The target is the regulatory protein RecX from Legionellaceae.

Target sequence: MTKVFVAAVALLARREHGYEELAQKLTKKGFASADILVALTECQRLELQSDRRFVEILLRARIRQGYGPERVRNELRQKQVDRALLEQVLADDPVDWTAHALQVLQKKYKSLGPKTYAEQQKQKQFLLYRGFPNHTIAQAFEQRIDAINTSKHDEYS

Starting binder sequence: MIKKIAKELLKEIKKLYKEKGMTKETRDVLIAAYRRIVGYDDDVNVDKMSAEELMEKAAKNAKSDSDLEVLKFFAEVLK

Folding the sequences together gives this model.
Amino acid sequence: MTKVFVAAVALLARREHGYEELAQKLTKKGFASADILVALTECQRLELQSDRRFVEILLRARIRQGYGPERVRNELRQKQVDRALLEQVLADDPVDWTAHALQVLQKKYKSLGPKTYAEQQKQKQFLLYRGFPNHTIAQAFEQRIDAINTSKHDEYS
Amino acid sequence: MIKKIAKELLKEIKKLYKEKGMTKETRDVLIAAYRRIVGYDDDVNVDKMSAEELMEKAAKNAKSDSDLEVLKFFAEVLK
């Protein structure tokens, strides 16, 4: 085993890495780019490193932390991971981002209904900060209103 | 196909263990193979968990015969 491969495996033993992140860390350790390429190609062949697996892990972690899809896209862009991988992962196991946005609001504000226009805008800005796009935020507020109206309708049964 | 590559990884780990024993290098490769099975959950700390705790966590996540072979070797070297 080469010194570069040993260094790469030591990093991967601690956590999953995207290919480019791992290559940059090895460059900072002083390894030549040709040696890094050989070592990381071997890591990929042995499935010790996978950009797809990194996307899956990041996506799950950010959902658990109450973040939306734009946060995940931005982090993947910063780590130079192929955008198409996120779309493939989401196609294989779709996420209901509207339902997730509602759950994040409920945890933050304990109530589904804002009382004033100002409170509604504050809640929308919070979701924007969490990485939810405007169309998901609009759908989340629409679905909350529909759920309230359905519940009131059932009261006359 | 993916299963064959995992068997190649296990073969290299076994070779490294026989040649060098449980060095840091051998341990890092074994842990990387283990994490491929278990994933990178926050509640897995390979430095602080017993072999039995690690095996219980991995058994819940093993999905292939190659995964089980890696776990069997992990258990054997941790006796």

All structures and binding outcomes here are computed predictions, and none has been measured in an experiment.

The first mutant, I5E with M55I, is predicted to bind on par with the starting binder, which remains the parent sequence. In binder helix 1, I5 lies against target L46 and E47, whereas E5 gives up those contacts and puts a negative charge near E47. Binder position 55, in helix 3, has no steady contact in either form, and binder D28 picks up target A13. The I5 contacts appear dispensable.

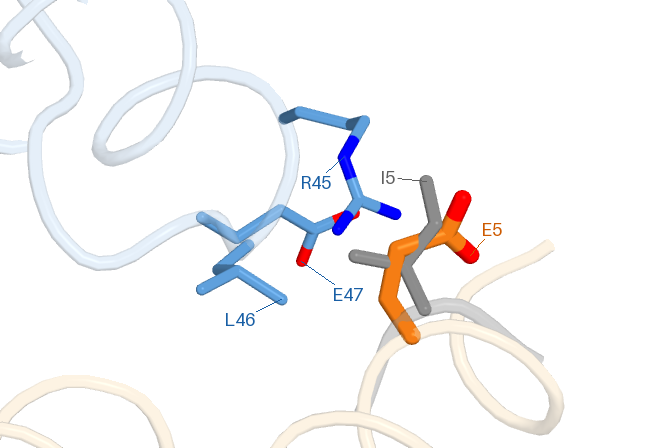
I5E beside target R45, L46 and E47, with the old side chain in gray, the new one in orange and target residues in blue. Each close-up shows one of several predicted models, with close polar atoms joined by dashes; some don't hold up in repeat predictions, and the text doesn't count them.

With V29A and R36E present, the binder's hold is expected to loosen, and the pair is dropped. In helix 2 of the parent sequence, V29 touches target M1 and V9, and R36 forms a salt bridge with target E47. The mutant cannot be placed reliably on the target. Lost hydrophobic surface or a charge reversal facing E47 could each be responsible.

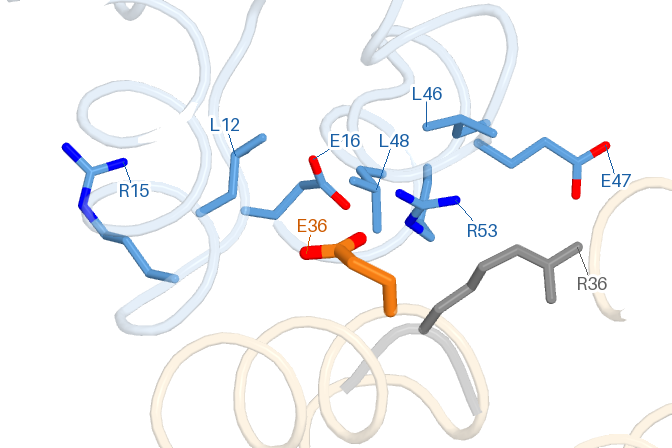
R36E near target L46, E47, L48 and R53, with the mutant laid onto the earlier pose.

When R35V is introduced, predicted binding declines, so the parent sequence stands. Binder R35, in helix 2, rests against target A13 and hydrogen bonds to its backbone, while the mutant has no well-defined binding mode. A short, branched valine may lack the reach this site needs, and it is also less favorable in a helix.

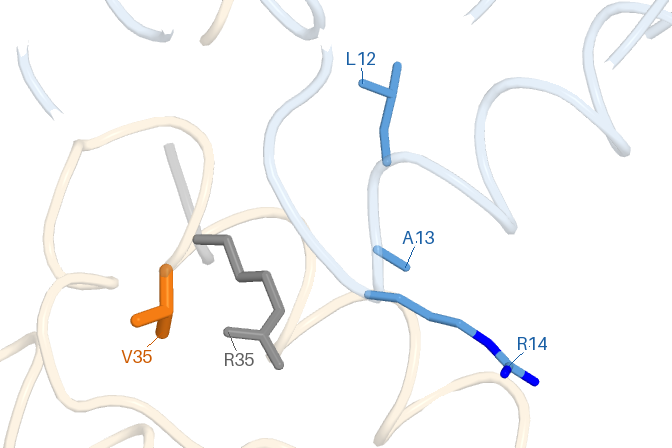
R35V near target L12, A13 and R14, with the mutant laid onto the earlier pose.

The mutant carrying D28A and Y40R is predicted to bind more strongly and becomes the parent sequence. In the binder loop, R40 keeps the tyrosine's hydrogen bond to the target L12 backbone and its contacts with R15 and E16, while trading target I57 for a salt bridge to E16. In helix 2, A28 touches target A10 as D28 did. The pose shifts: binder A32 meets target A13, binder F73 meets target F5 and L46, and binder L9 leaves target L48. The gain cannot be assigned to either edit alone.

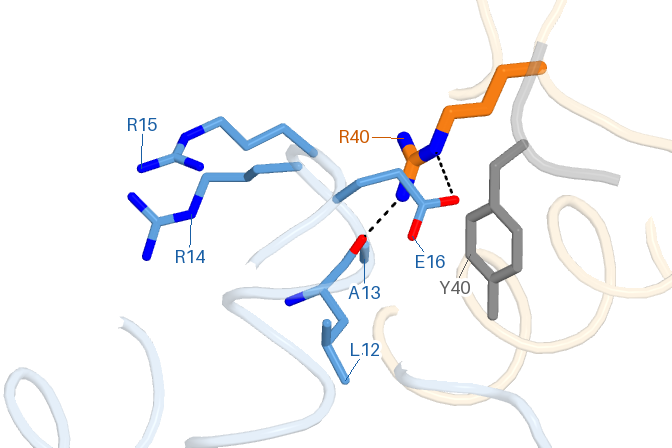
Y40R near target L12, R15 and E16, with the old binder laid onto the new pose.

Once A32Y and F73Y are present, the modelled hold loosens sharply, and neither edit is kept. Binder A32 in helix 2 sits against target A13, and F73 in helix 4 against target F5 and L46. No dependable pose emerges for the mutant. A ring at position 32 may be too large, or the added hydroxyl at 73 may suit its nonpolar neighbors poorly.

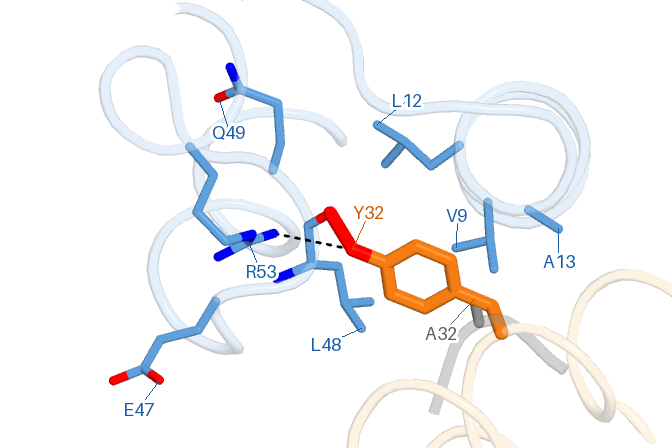
A32Y among target V9, L12, A13 and L48.

When R36V enters the parent sequence, predicted binding falls steeply, and the edit is rejected. Binder R36 now hydrogen bonds to the backbone of target L46 and E47, lies along E47 and L48, and pairs with the E47 charge, despite the nearby positive charge of target R53. With valine, the binder's placement is uncertain. Valine's side chain can make none of those polar links, which probably contributes.

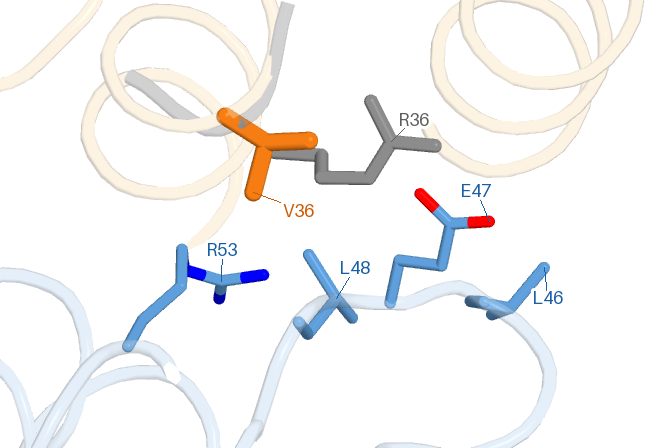
R36V beside target L46, E47, L48 and R53.

The E25D mutant is expected to bind more strongly than the parent sequence and is carried forward. This helix 2 position touches target V6 before and after the edit. Aspartate keeps the charge and is one methylene shorter, but the contacts do not explain the gain.

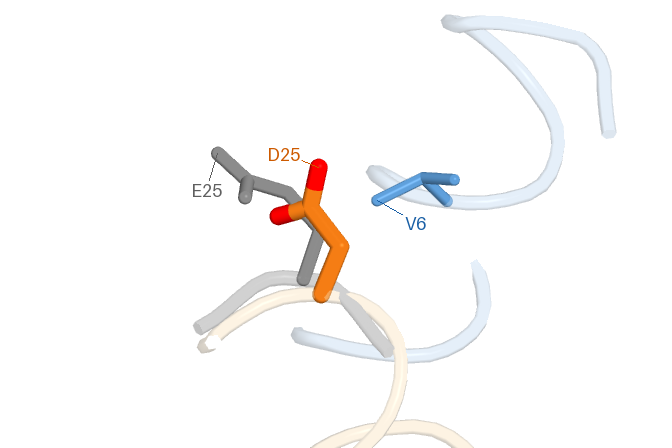
E25D next to target V6.

With A32V in place, the predicted hold tightens, and the edit joins the parent sequence. Binder A32 reaches only target A13, while V32 also reaches L12 and L48. The added methyl groups probably fill a small hydrophobic space. That seems to outweigh the losses elsewhere: binder R36 gives up its hydrogen bond to the target E47 backbone, and binder R40 loses both its bond to target L12 and its contact with R15.

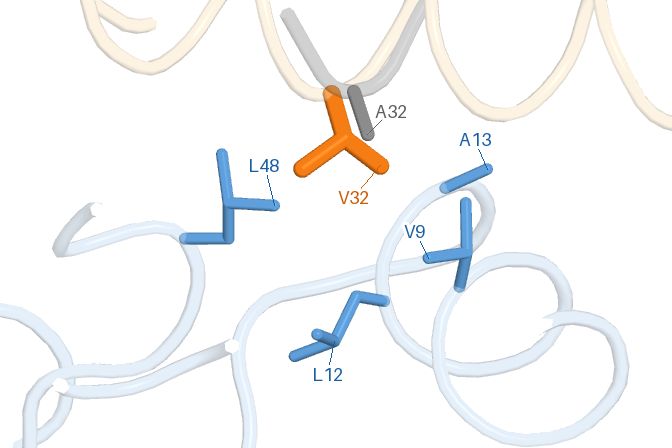
A32V among target V9, L12, A13 and L48.

When R35Y and R36Y are introduced together, computed binding drops heavily, so both arginines stay. In the parent sequence, R35 bonds to the backbone of target A13, while R36 bonds to the backbone of target L46 and forms the E47 salt bridge. The mutant finds no convincing position on the target. Rigid, uncharged rings probably substitute poorly for these flexible side chains, though each edit's share is unknown.

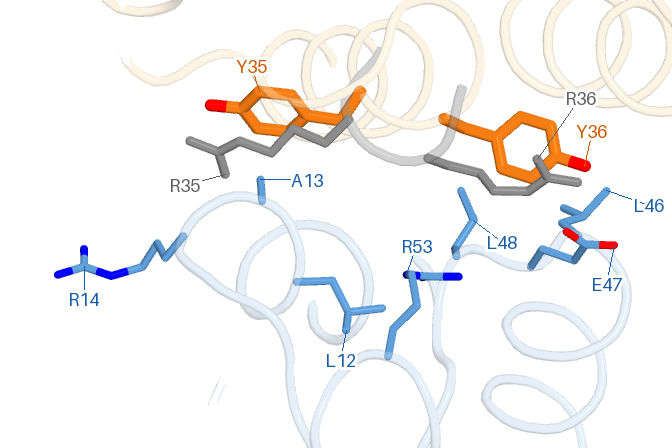
R35Y and R36Y near target A13, L46, E47 and L48.

The R40Y mutant is predicted to bind more strongly and becomes the parent sequence, restoring the original loop residue. By now binder R40 has no steady contact with the target. Y40 lies against target E16 and I57 and makes a backbone hydrogen bond with target R60. The value of a side chain evidently depends on its surroundings, since arginine's earlier contacts have faded as other positions changed.

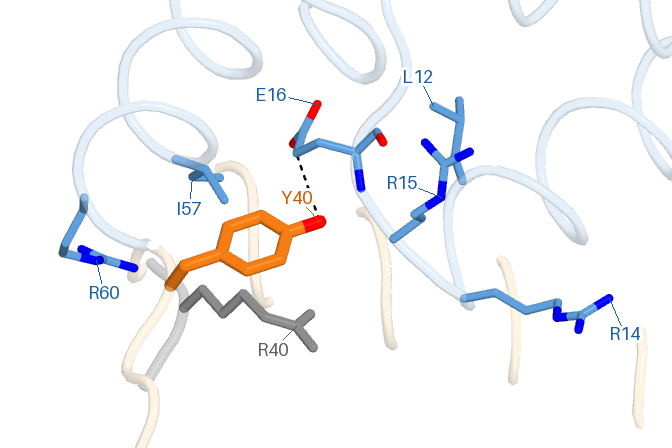
R40Y near target E16, I57 and R60.

With L16A present, the binder's hold is expected to stay about the same, and the edit is not adopted. Binder L16, in helix 1, touches target M1 in the starting design but has no lasting contact in the parent sequence. Alanine makes none either, which fits the neutral result.

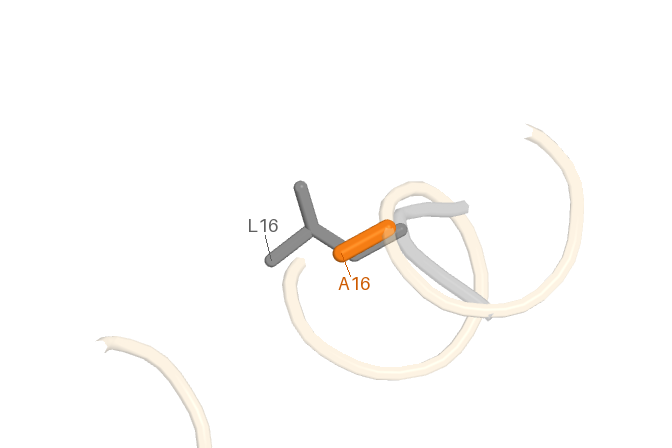
L16A on the binder, with no target residue close enough to be drawn.

When A28V and F73I are introduced, predicted binding declines sharply, and the pair is discarded. Binder A28 only grazes target V9, A10 and A13, while binder F73 rests on target F5 and L46. The mutant has no trustworthy pose. Isoleucine may fail to replace the aromatic ring's broad surface, or valine's branching may disturb helix 2, and this mutant cannot separate the two.

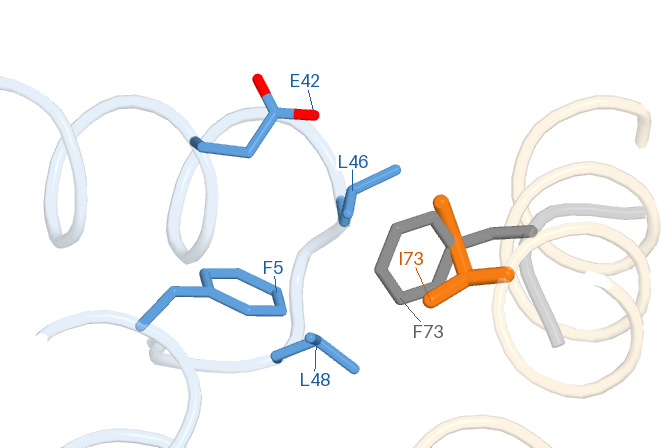
F73I near target F5, E42, L46 and L48.

The D25G mutant is expected to bind more weakly, so the parent sequence keeps D25. The aspartate touches target V6, and glycine loses that contact. Having no side chain, glycine may cost both interface surface and stability in helix 2.

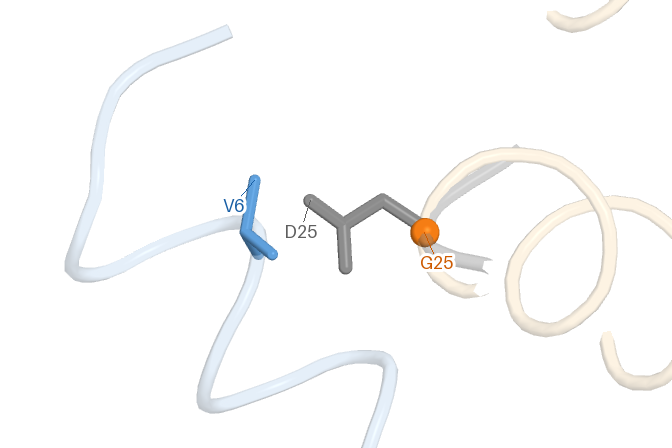
D25G next to target V6.

With R36M in place, the modelled hold loosens greatly, and the edit is rejected. Methionine still touches target L48 but loses the E47 salt bridge and the bond to the L46 backbone. Binder Y40 also loses its bond with target R60, and binder E69 leaves target R45 and L46. Renewed contacts from binder I5 to target L46 and E47, and from binder E8 to target R45, do not compensate. Length alone seems insufficient at position 36, which points to arginine's charged, hydrogen-bonding tip.

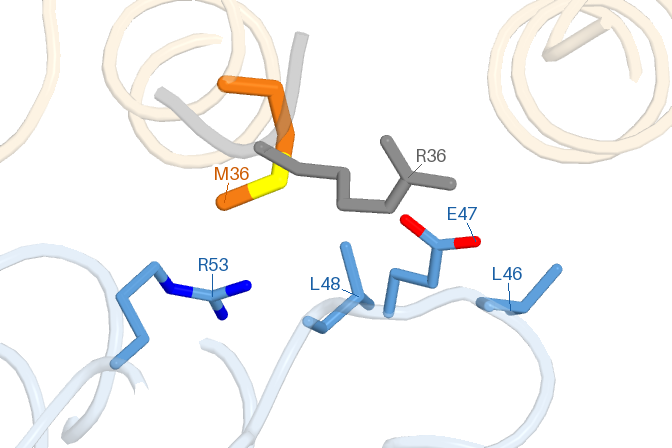
R36M beside target L46, E47, L48 and R53.

When V32Y and E69Q are introduced, computed binding falls far below that of the parent sequence, which is retained. Binder V32 nestles among target L12, A13 and L48, while E69 in helix 4 forms a salt bridge with target R45 and touches L46. The mutant cannot be positioned with confidence. Both mutants containing Y32 fare badly, suggesting crowding, but each has a second edit, here one that removes the charge facing R45.

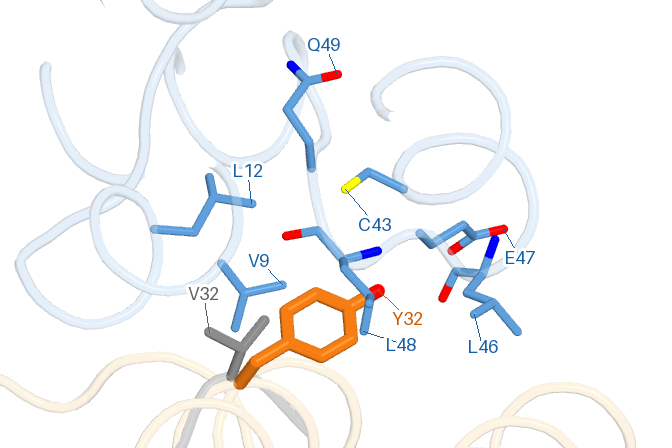
V32Y near target V9, L12 and L48, with the mutant laid onto the earlier pose.

The mutant with V29L and S66G is predicted to bind more strongly, and both edits enter the parent sequence. Binder V29 touches target M1 and V9, whereas L29 touches only V9. Position 66, in binder helix 4, has no steady contact either way. Elsewhere, binder V70 gains target L46, and binder R36 is no longer close to the like charge of target R53. A small resettling of the helices may explain the gain, with either edit as its source.

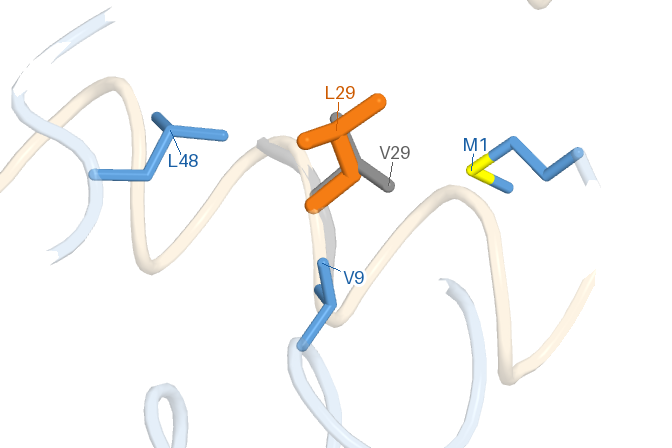
V29L near target M1, V9 and L48.

With R35Q and D42F present, the predicted hold is about unchanged, and the parent sequence stands. Binder Q35 loses the bond to the target A13 backbone and only brushes L12 and A13. In the binder loop, F42 exchanges the aspartate's salt bridge with target R64 for broader contact with I57, R60, A61 and R64. Binder Y40 loses target E16 and R53. Gains and losses may cancel, or both edits may be nearly neutral.

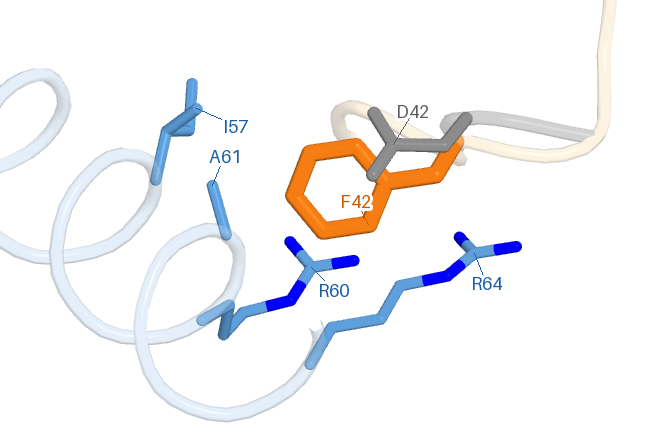
D42F near target I57, R60, A61 and R64.

When A28L is introduced, modelled binding holds steady, and the edit is not kept. Binder A28 skims target V9, A10 and A13, while leucine makes fuller contact with A10 and A13. There seems to be room for a larger side chain here, but little reward for it.

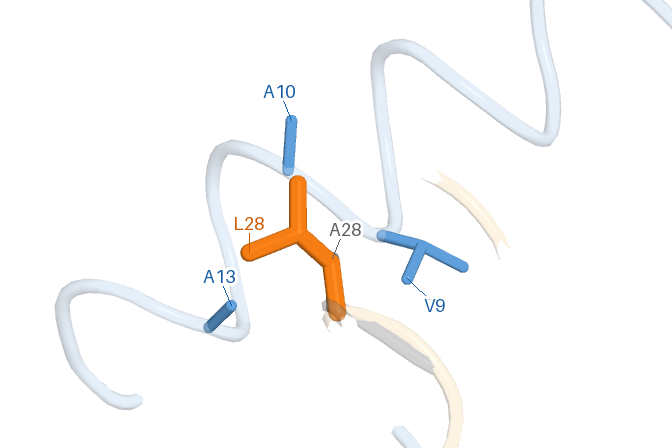
A28L near target V9, A10 and A13.

The R35S mutant is predicted to bind far more weakly than the parent sequence and is discarded. Serine loses the hydrogen bond to the target A13 backbone and makes no steady contact, and binder Y40 again loses target E16 and R53. The mutant with Q35 has similar losses without the penalty, so the bond alone may not explain the result. Glutamine's greater length may help, or F42 may compensate there.

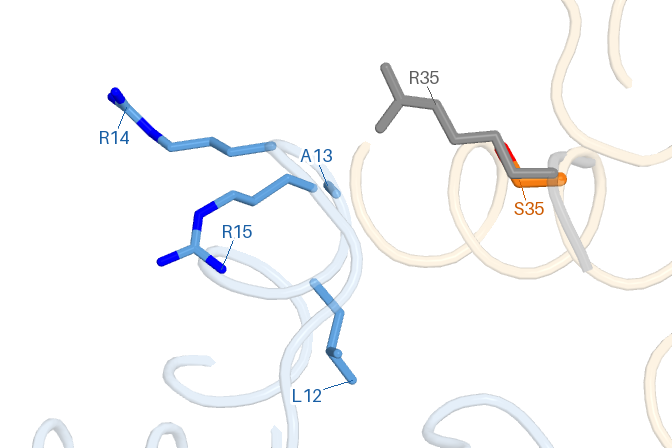
R35S near target L12, A13, R14 and R15.

The best design overall carries E25D, D28A, V29L, A32V and S66G, with Y40 restored. It is predicted to bind far better than the starting binder, and its interface is modelled with confidence.

Final binder sequence: MIKKIAKELLKEIKKLYKEKGMTKDTRALLIVAYRRIVGYDDDVNVDKMSAEELMEKAAKNAKSDGDLEVLKFFAEVLK

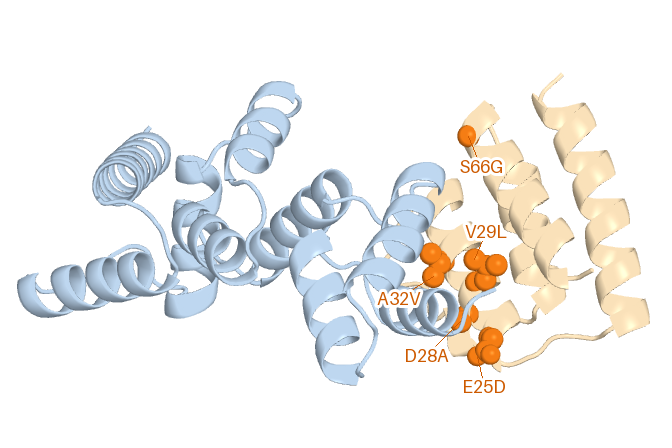
The whole final complex, with the target in pale blue, the binder in pale orange and side chains that differ from the start as orange spheres.

The predictions favor a binder whose helix 2 carries the interface. The clearest preference is for arginine at binder position 36, pairing with target E47 and bonding to the L46 backbone. Position 35 favors a long polar side chain, with arginine reaching the target A13 backbone. Valine suits position 32 among target L12, A13 and L48, and aspartate suits position 25 beside target V6. Leucine at 29, against target V9, and alanine at 28 are also favored, though each arrives with another edit, and position 28 accepts leucine too.

Around that helix, the favored design sets binder Y40 against target E16, R53 and I57, and binder D42 against target R64. Helix 4 covers target L46 with V70 and F73, the latter also meeting target F5, while binder E69 pairs with target R45 and binder V77 touches target M1. The predictions argue against replacing binder R36, shortening position 35 to valine or serine, or placing glycine at 25. Tyrosine at 32 and replacements for F73 also look unfavorable, although that evidence comes only from paired edits.